The target was a DUF4031 domain-containing protein.

Target sequence: MAVYVDDMKWPFKGMVMCHMLADTTEELHAMAALLGMERRWVQYPGTPKEHYDIPMQRRVLAVEAGAIEVNWRFVVGLIRSRRDDAT

Starting nanobody, numbered sequentially along the chain: QVKLEESGGGLVQAGRSLRLSCAASEHFSSILAMGWFRQAPGKERESVAVIRLGDGSTSYADSVKGRFTISRDNAKKTLYLQMNSLKPEDTAVYYCAALGKSLVRALSWGQGTQVTVSS

Predicted complex (target, then binder):
Amino acid sequence: MAVYVDDMKWPFKGMVMCHMLADTTEELHAMAALLGMERRWVQYPGTPKEHYDIPMQRRVLAVEAGAIEVNWRFVVGLIRSRRDDAT
Amino acid sequence: QVKLEESGGGLVQAGRSLRLSCAASEHFSSILAMGWFRQAPGKERESVAVIRLGDGSTSYADSVKGRFTISRDNAKKTLYLQMNSLKPEDTAVYYCAALGKSLVRALSWGQGTQVTVSS
């Protein structure tokens, strides 16, 4: 089971943000909690788009812990694959 | 891969205290973060308390703030959860988790220890 961090970057409150997704919802929430994200910050819970917006400082920690760096095209493909598997 | 072994669970009356321990197979210098999670029957596993080992910062679930304290002993490679003022709602299997620095197997879980709080 894997965790992914993308290369989409945008400013937010003095930080630079990216997306974090995972193969399972359980793994996503556990990784997020260990990185210091609050559960209520999850985006699109219960859907194929479920992810966290994380700052670059936390992205560094995620990659050190084995998260796979991906581009936005990979993320789009992952979401599409989840919709197909769910049907 | 970090191996984790929980202990200290059991049956306890509401209002009393319990201390959970989690022994790690590696020195904390090779671990980025550790935490306690719990899962009650029919519920999703939820985070309880997390400590980031680089800077010592902690996070707690709202339901346990002021009652639970996460701490560590670097020499014993042991993580603790001091649980005070226990409530029946705290009844769950408690799991220790570690986020290692390894690129192969980052997230490790213990086997879990049952905590049961009777009213």

All structures and binding outcomes here were predicted by computer, not measured.

The first variant changed the binder's leucine 99 to histidine. In the parent, this CDR3 leucine packed against Met31, Leu34 and Ala65 of the target. The substitution was predicted to render the binder far less potent. No reliable pose emerged, probably because a polar ring was a poor match for that hydrophobic patch.

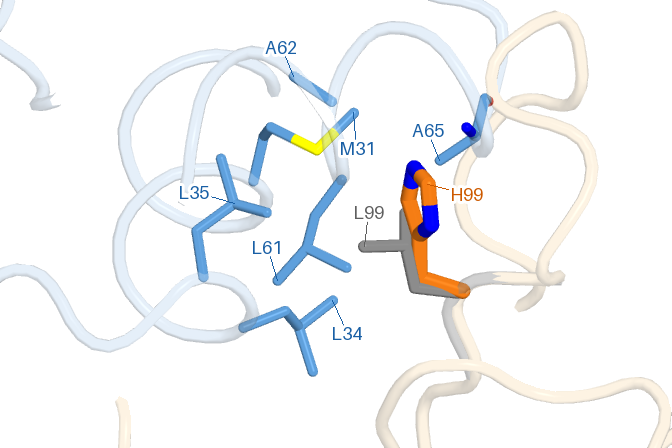
Leucine 99 to histidine, overlaid on the parent's pose near target Met31, Leu34 and Ala65, with the old side chain gray, the new one orange and target residues blue. The close-ups each come from a single predicted structure, whose polar contacts are dashed; the discussion ignores those that don't recur across predictions.

Valine 50 to phenylalanine altered a CDR2 residue that rested on the target's Leu34. With it, the binder likely ranked far below the parent. The complex could not be modelled with confidence, and I suspect there was too little room for a ring.

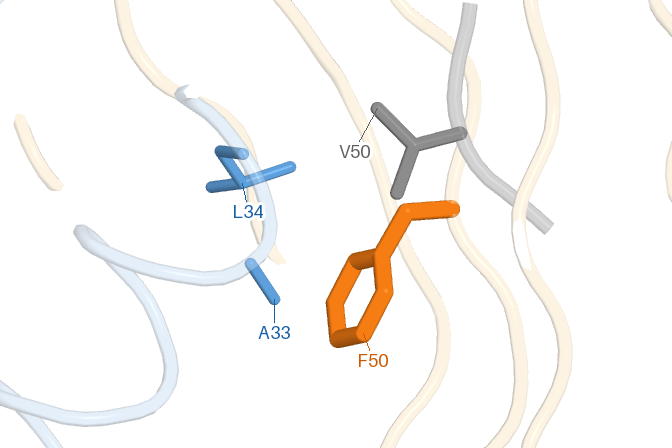
Valine 50 to phenylalanine, beside target Ala33 and Leu34.

Leucine 99 to phenylalanine returned to the side chain lying against target Met31, Leu34 and Ala65. Predicted affinity was greatly diminished, again without a dependable pose. Since phenylalanine is also hydrophobic, the site seemed to require leucine's size and shape as well.

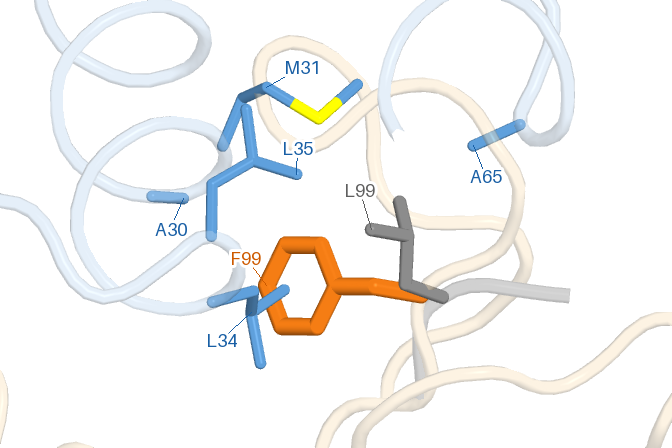
Leucine 99 to phenylalanine, overlaid on the parent's pose near target Met31, Leu34 and Ala65.

One variant combined arginine 52 to valine with leucine 99 to glutamine. The CDR2 arginine sat near the like charge of target Arg58, while the leucine covered the hydrophobic patch. My reading of the prediction was that the pair weakened binding severely. No convincing pose remained. A polar amide at 99 could have outweighed any relief of repulsion, but the two effects could not be separated.

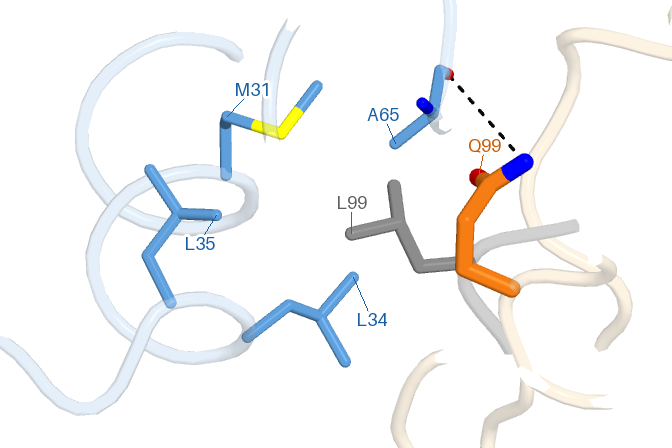
Leucine 99 to glutamine, near target Met31, Leu34, Leu35 and Ala65.

Leucine 103 to arginine and arginine 105 to methionine came together in CDR3. The leucine only grazed target Val63 and Gly66, and the arginine had no consistent partner. The pair was predicted to make the binder more potent, and this variant became the parent. Met105 packed on target Val3 and Met31, while Arg103 merely brushed Gly66. The binder's Ser102 gained backbone-to-backbone hydrogen bonds with target Glu64 and Gly66, and its Ala106 left target Ala65. Added hydrophobic packing and a reseated loop plausibly helped, though neither substitution was tested alone.

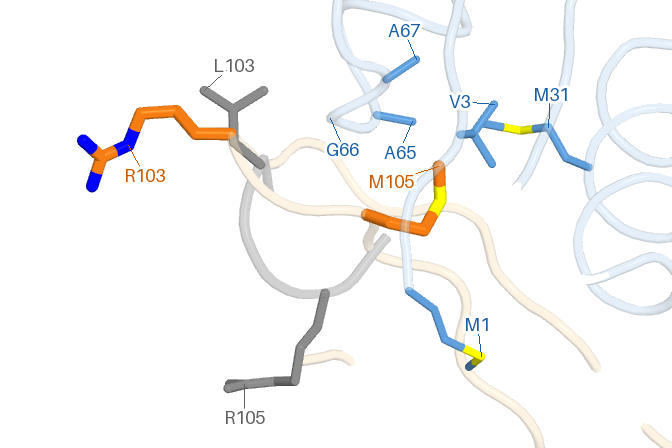
Arginine 105 to methionine and leucine 103 to arginine, with the old binder overlaid on the new pose near target Val3, Met31 and Gly66.

Alanine 33 to serine added a hydroxyl to a CDR1 residue that packed on target Leu34. The variant likely ranked below the parent as a binder. The serine hydrogen-bonded to the backbone of that leucine, but the binder's Ser102 lost its bond to target Gly66, and Met105 came off target Val3 and Met31. One new polar contact apparently did not pay for the disturbance to CDR3.

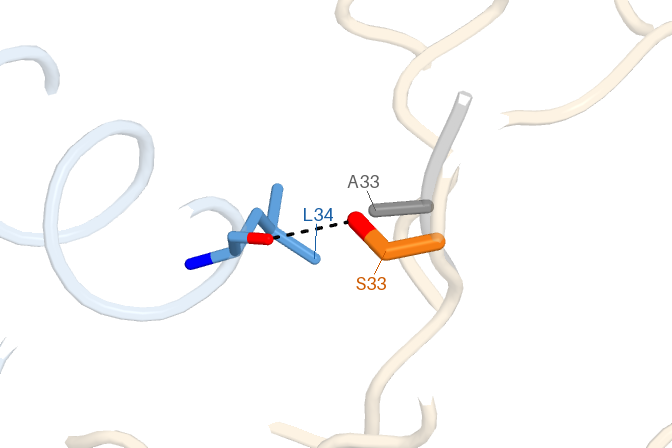
Alanine 33 to serine, beside target Leu34.

Serine 102 to arginine replaced the residue whose backbone bonded to target Glu64 and Gly66, where a helix gave way to a loop. Predicted affinity fell relative to the parent. The arginine only skimmed target Glu64, Ala65 and Gly66, with neither those bonds nor a salt bridge. The long side chain may have kept the loop from seating closely.

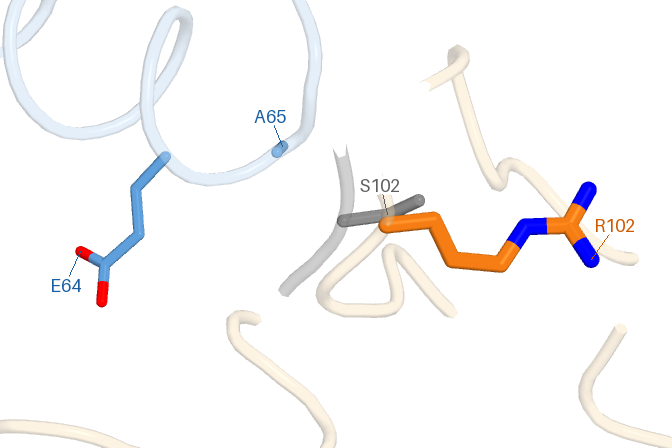
Serine 102 to arginine, near target Glu64 and Ala65.

Serine 102 to isoleucine put a branched hydrophobic residue at the same link to target Glu64 and Gly66. I took the model to mean that binding weakened. The isoleucine made no lasting contact, and the binder's Met105 lost target Met31. Although the hydrogen bonds belonged to the main chain, the side chain seemed to influence how the loop lay.

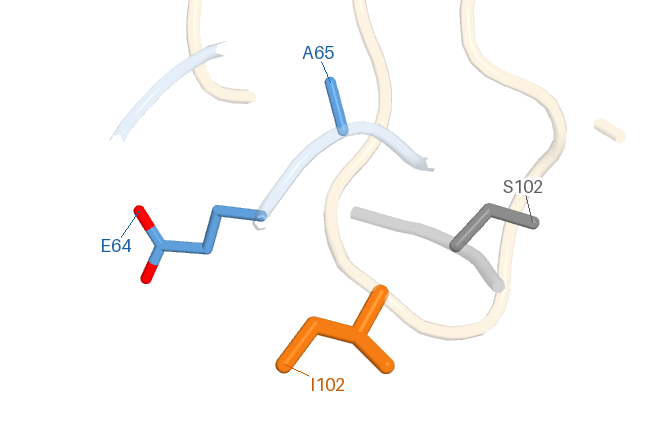
Serine 102 to isoleucine, near target Glu64 and Ala65.

The binder's methionine 34 to aspartate changed a CDR1 residue that made only glancing contact with the target's Leu34. It was predicted to leave the binder much less potent, and no trustworthy pose was found. This position usually points into a nanobody's core, so a buried charge may have unsettled the fold beneath the binding surface.

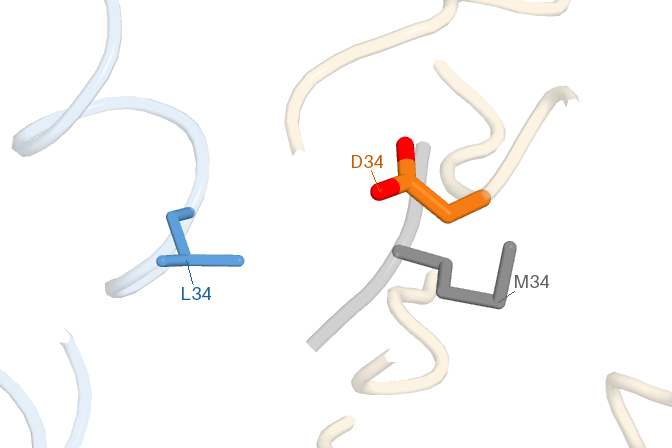
Binder methionine 34 to aspartate, near target Leu34.

Glycine 100 to proline affected a CDR3 position in faint contact with target Glu64 and Ala65. With proline, the binder likely ranked above the parent, and the substitution was carried forward. Its own contacts stayed marginal, but the binder's Arg52 now hydrogen-bonded to the backbone of target Leu34 and packed on Leu35. Proline restricts the backbone, so I inferred that it held CDR3 in a shape that let the neighboring surface settle.

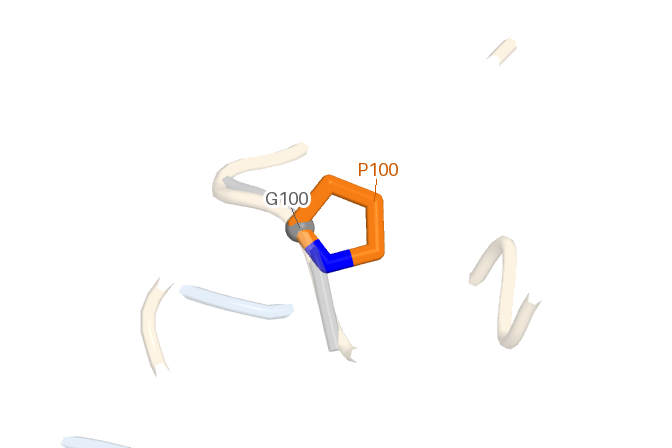
Glycine 100 to proline, with no target residue close enough to be drawn.

Leucine 32 to isoleucine reshaped a CDR1 side chain that by then packed on target Leu61, Glu64 and Ala65. Predicted affinity improved, making this the new parent. Isoleucine kept the same partners, and the binder's Arg52 additionally reached target Leu61. Moving the branch nearer the backbone may have let both residues fit against that helix.

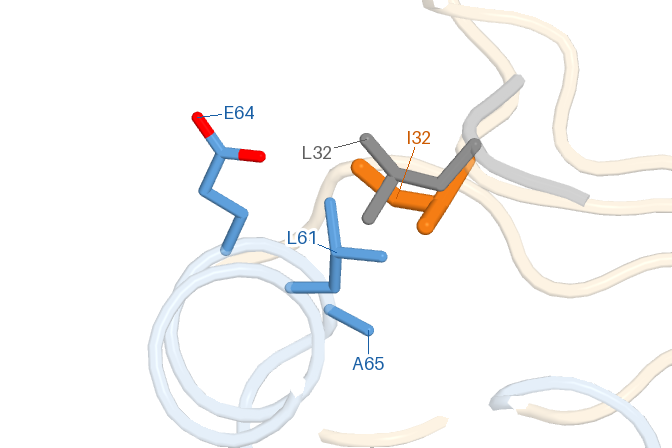
Leucine 32 to isoleucine, against target Leu61, Glu64 and Ala65.

Glycine 35 to isoleucine introduced a side chain at the end of CDR1, where the binder had scarcely met target Leu34. As I read the prediction, binding was greatly weakened. There was no credible pose. The glycine probably left space for the target's helix or for neighboring binder side chains, and isoleucine would have crowded it.

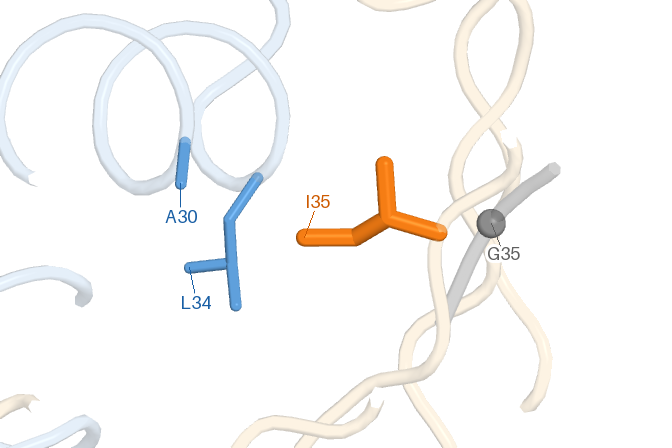
Glycine 35 to isoleucine, near target Ala30 and Leu34.

Proline 100 to alanine was paired with methionine 105 to arginine. The proline lay lightly against target Glu64 and Ala65, and the methionine now packed on target Val3 and Gly66. Together they were expected to render the binder far less potent. Ala100 remained peripheral and Arg105 found no stable partner. The binder's Ala106 returned to target Ala65, while Arg52 lost target Leu34, Leu35 and Leu61. This largely undid the earlier contact gains, though either substitution could have contributed.

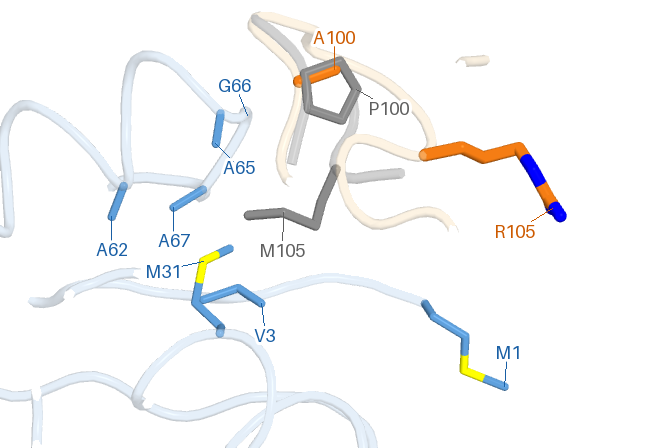
Methionine 105 to arginine and proline 100 to alanine, near target Val3, Met31, Ala65 and Gly66.

Serine 102 to valine and methionine 105 to leucine changed both the residue bonded to target Glu64 and Gly66 and the one packed on target Val3 and Gly66. The variant likely ranked far beneath the parent as a binder. Yet Val102 kept the backbone bonds, and Leu105 added target Glu27 and Met31 to the methionine's partners. The contacts did not explain the loss, and neither substitution could be singled out.

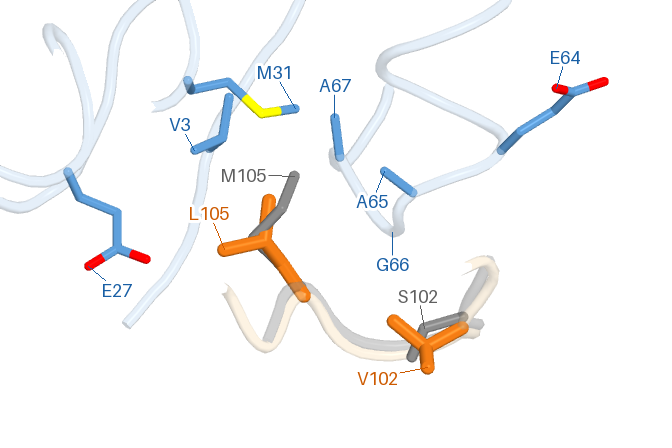
Methionine 105 to leucine and serine 102 to valine, near target Val3, Glu27, Met31, Glu64 and Gly66.

Proline 100 to phenylalanine placed an aromatic residue at the fringe of target Glu64 and Ala65. Modelled affinity was lower than the parent's. The ring gained no real packing. The binder's Ala106 formed a backbone hydrogen bond with target Ala65, but Arg52 again lost target Leu34, Leu35 and Leu61. That supported the idea that proline mattered through loop shape.

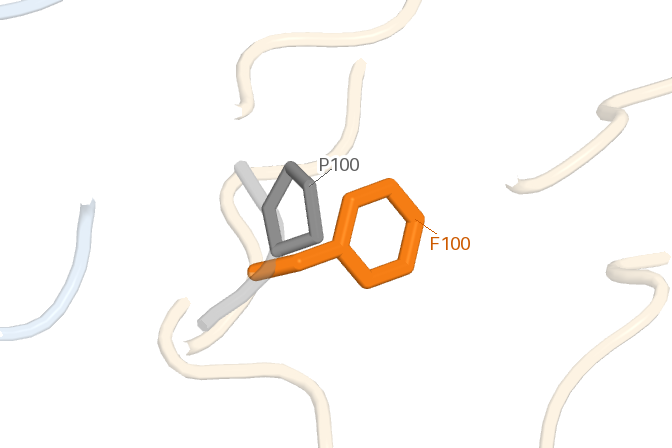
Proline 100 to phenylalanine, with no target residue near enough to be shown.

Lysine 101 to proline altered the adjacent CDR3 residue, which only brushed target Glu64. My interpretation was a large predicted weakening of binding. The new proline grazed target Glu64 and Ala65, the binder's Leu107 packed on target Ala30 and Leu34, and Arg52 lost target Leu61. Consecutive prolines may have forced an unsuitable bend, and removing a positive charge near the glutamate may also have hurt.

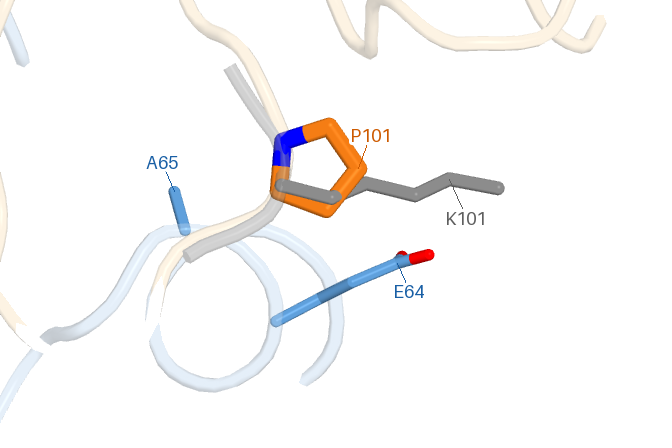
Lysine 101 to proline, near target Glu64 and Ala65.

Serine 102 to glutamine offered a longer polar side chain at the backbone link to target Glu64 and Gly66. It was predicted to make the binder less potent. Glutamine preserved both bonds and added one to the backbone of target Ala65, so the contacts alone gave no reason for the decline.

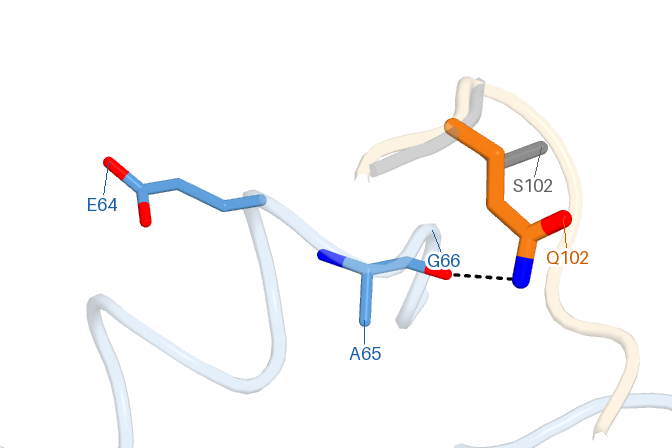
Serine 102 to glutamine, beside target Glu64, Ala65 and Gly66.

Isoleucine 32 to leucine came with serine 102 to glycine. The isoleucine packed on target Leu61, Glu64 and Ala65, and the serine bonded to target Glu64 and Gly66. With both, the binder likely ranked far below the parent. Gly102 kept the backbone bonds, but Leu32 lost target Leu61. The binder's Arg52 lost target Leu34, Leu35 and Leu61, while Leu107 picked up target Leu34. Poorer helix packing and a looser CDR3 could both have played a part.

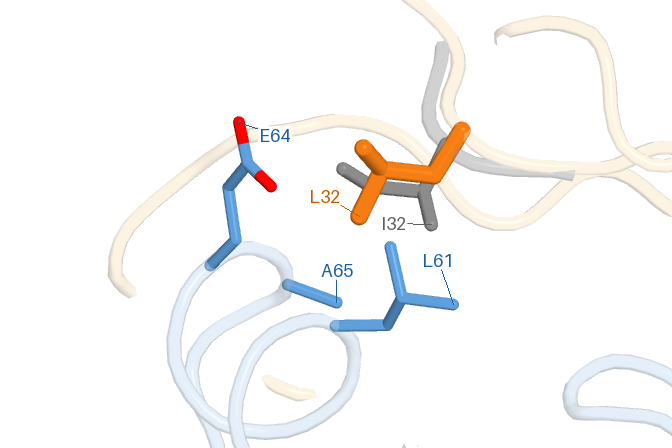
Isoleucine 32 to leucine, near target Leu61, Glu64 and Ala65.

The best design overall carried leucine 32 to isoleucine, glycine 100 to proline, leucine 103 to arginine and arginine 105 to methionine. It was predicted to bind far better than the starting nanobody, with a confidently modelled interface.

Final sequence: QVKLEESGGGLVQAGRSLRLSCAASEHFSSIIAMGWFRQAPGKERESVAVIRLGDGSTSYADSVKGRFTISRDNAKKTLYLQMNSLKPEDTAVYYCAALPKSRVMALSWGQGTQVTVSS

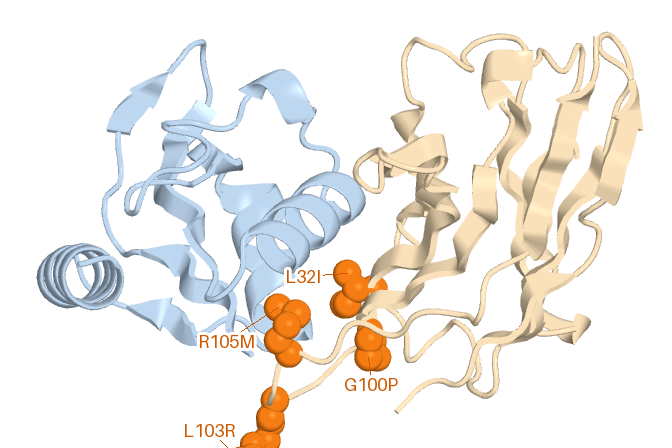
The whole final complex, with the target pale blue, the binder pale orange and the side chains that differed from the start as orange spheres.

The predictions favored a close, mostly hydrophobic fit over the target's helical surface around Leu34 and Ala65. The binder's Leu99 covered target Met31, Leu34 and Ala65, its Ala33 and Val50 met Leu34, and its Ile32 lay along Leu61, Glu64 and Ala65. Three framework residues, never varied, completed that face: Phe37 on target Ala30, Ala33 and Leu34, Trp109 on Ala30, and Glu44 in a salt bridge with Arg39. Despite nearby target Arg58, the binder's Arg52 bonded to the backbone of target Leu34 and packed on Leu35 and Leu61.

In CDR3, the predictions favored proline at 100, serine at 102 for backbone pairing with target Glu64 and Gly66, and methionine at 105 against target Val3 and Gly66, although the methionine's contribution was never isolated. They disfavored bulk at binder positions 35 and 50, aromatic or polar residues at 99, a hydroxyl at 33, a negative charge at 34, proline at 101 and every tested replacement of Ser102. Extra contacts alone did not ensure better predicted binding, and the preferred side chains appeared to be those that preserved the fit of their neighbors.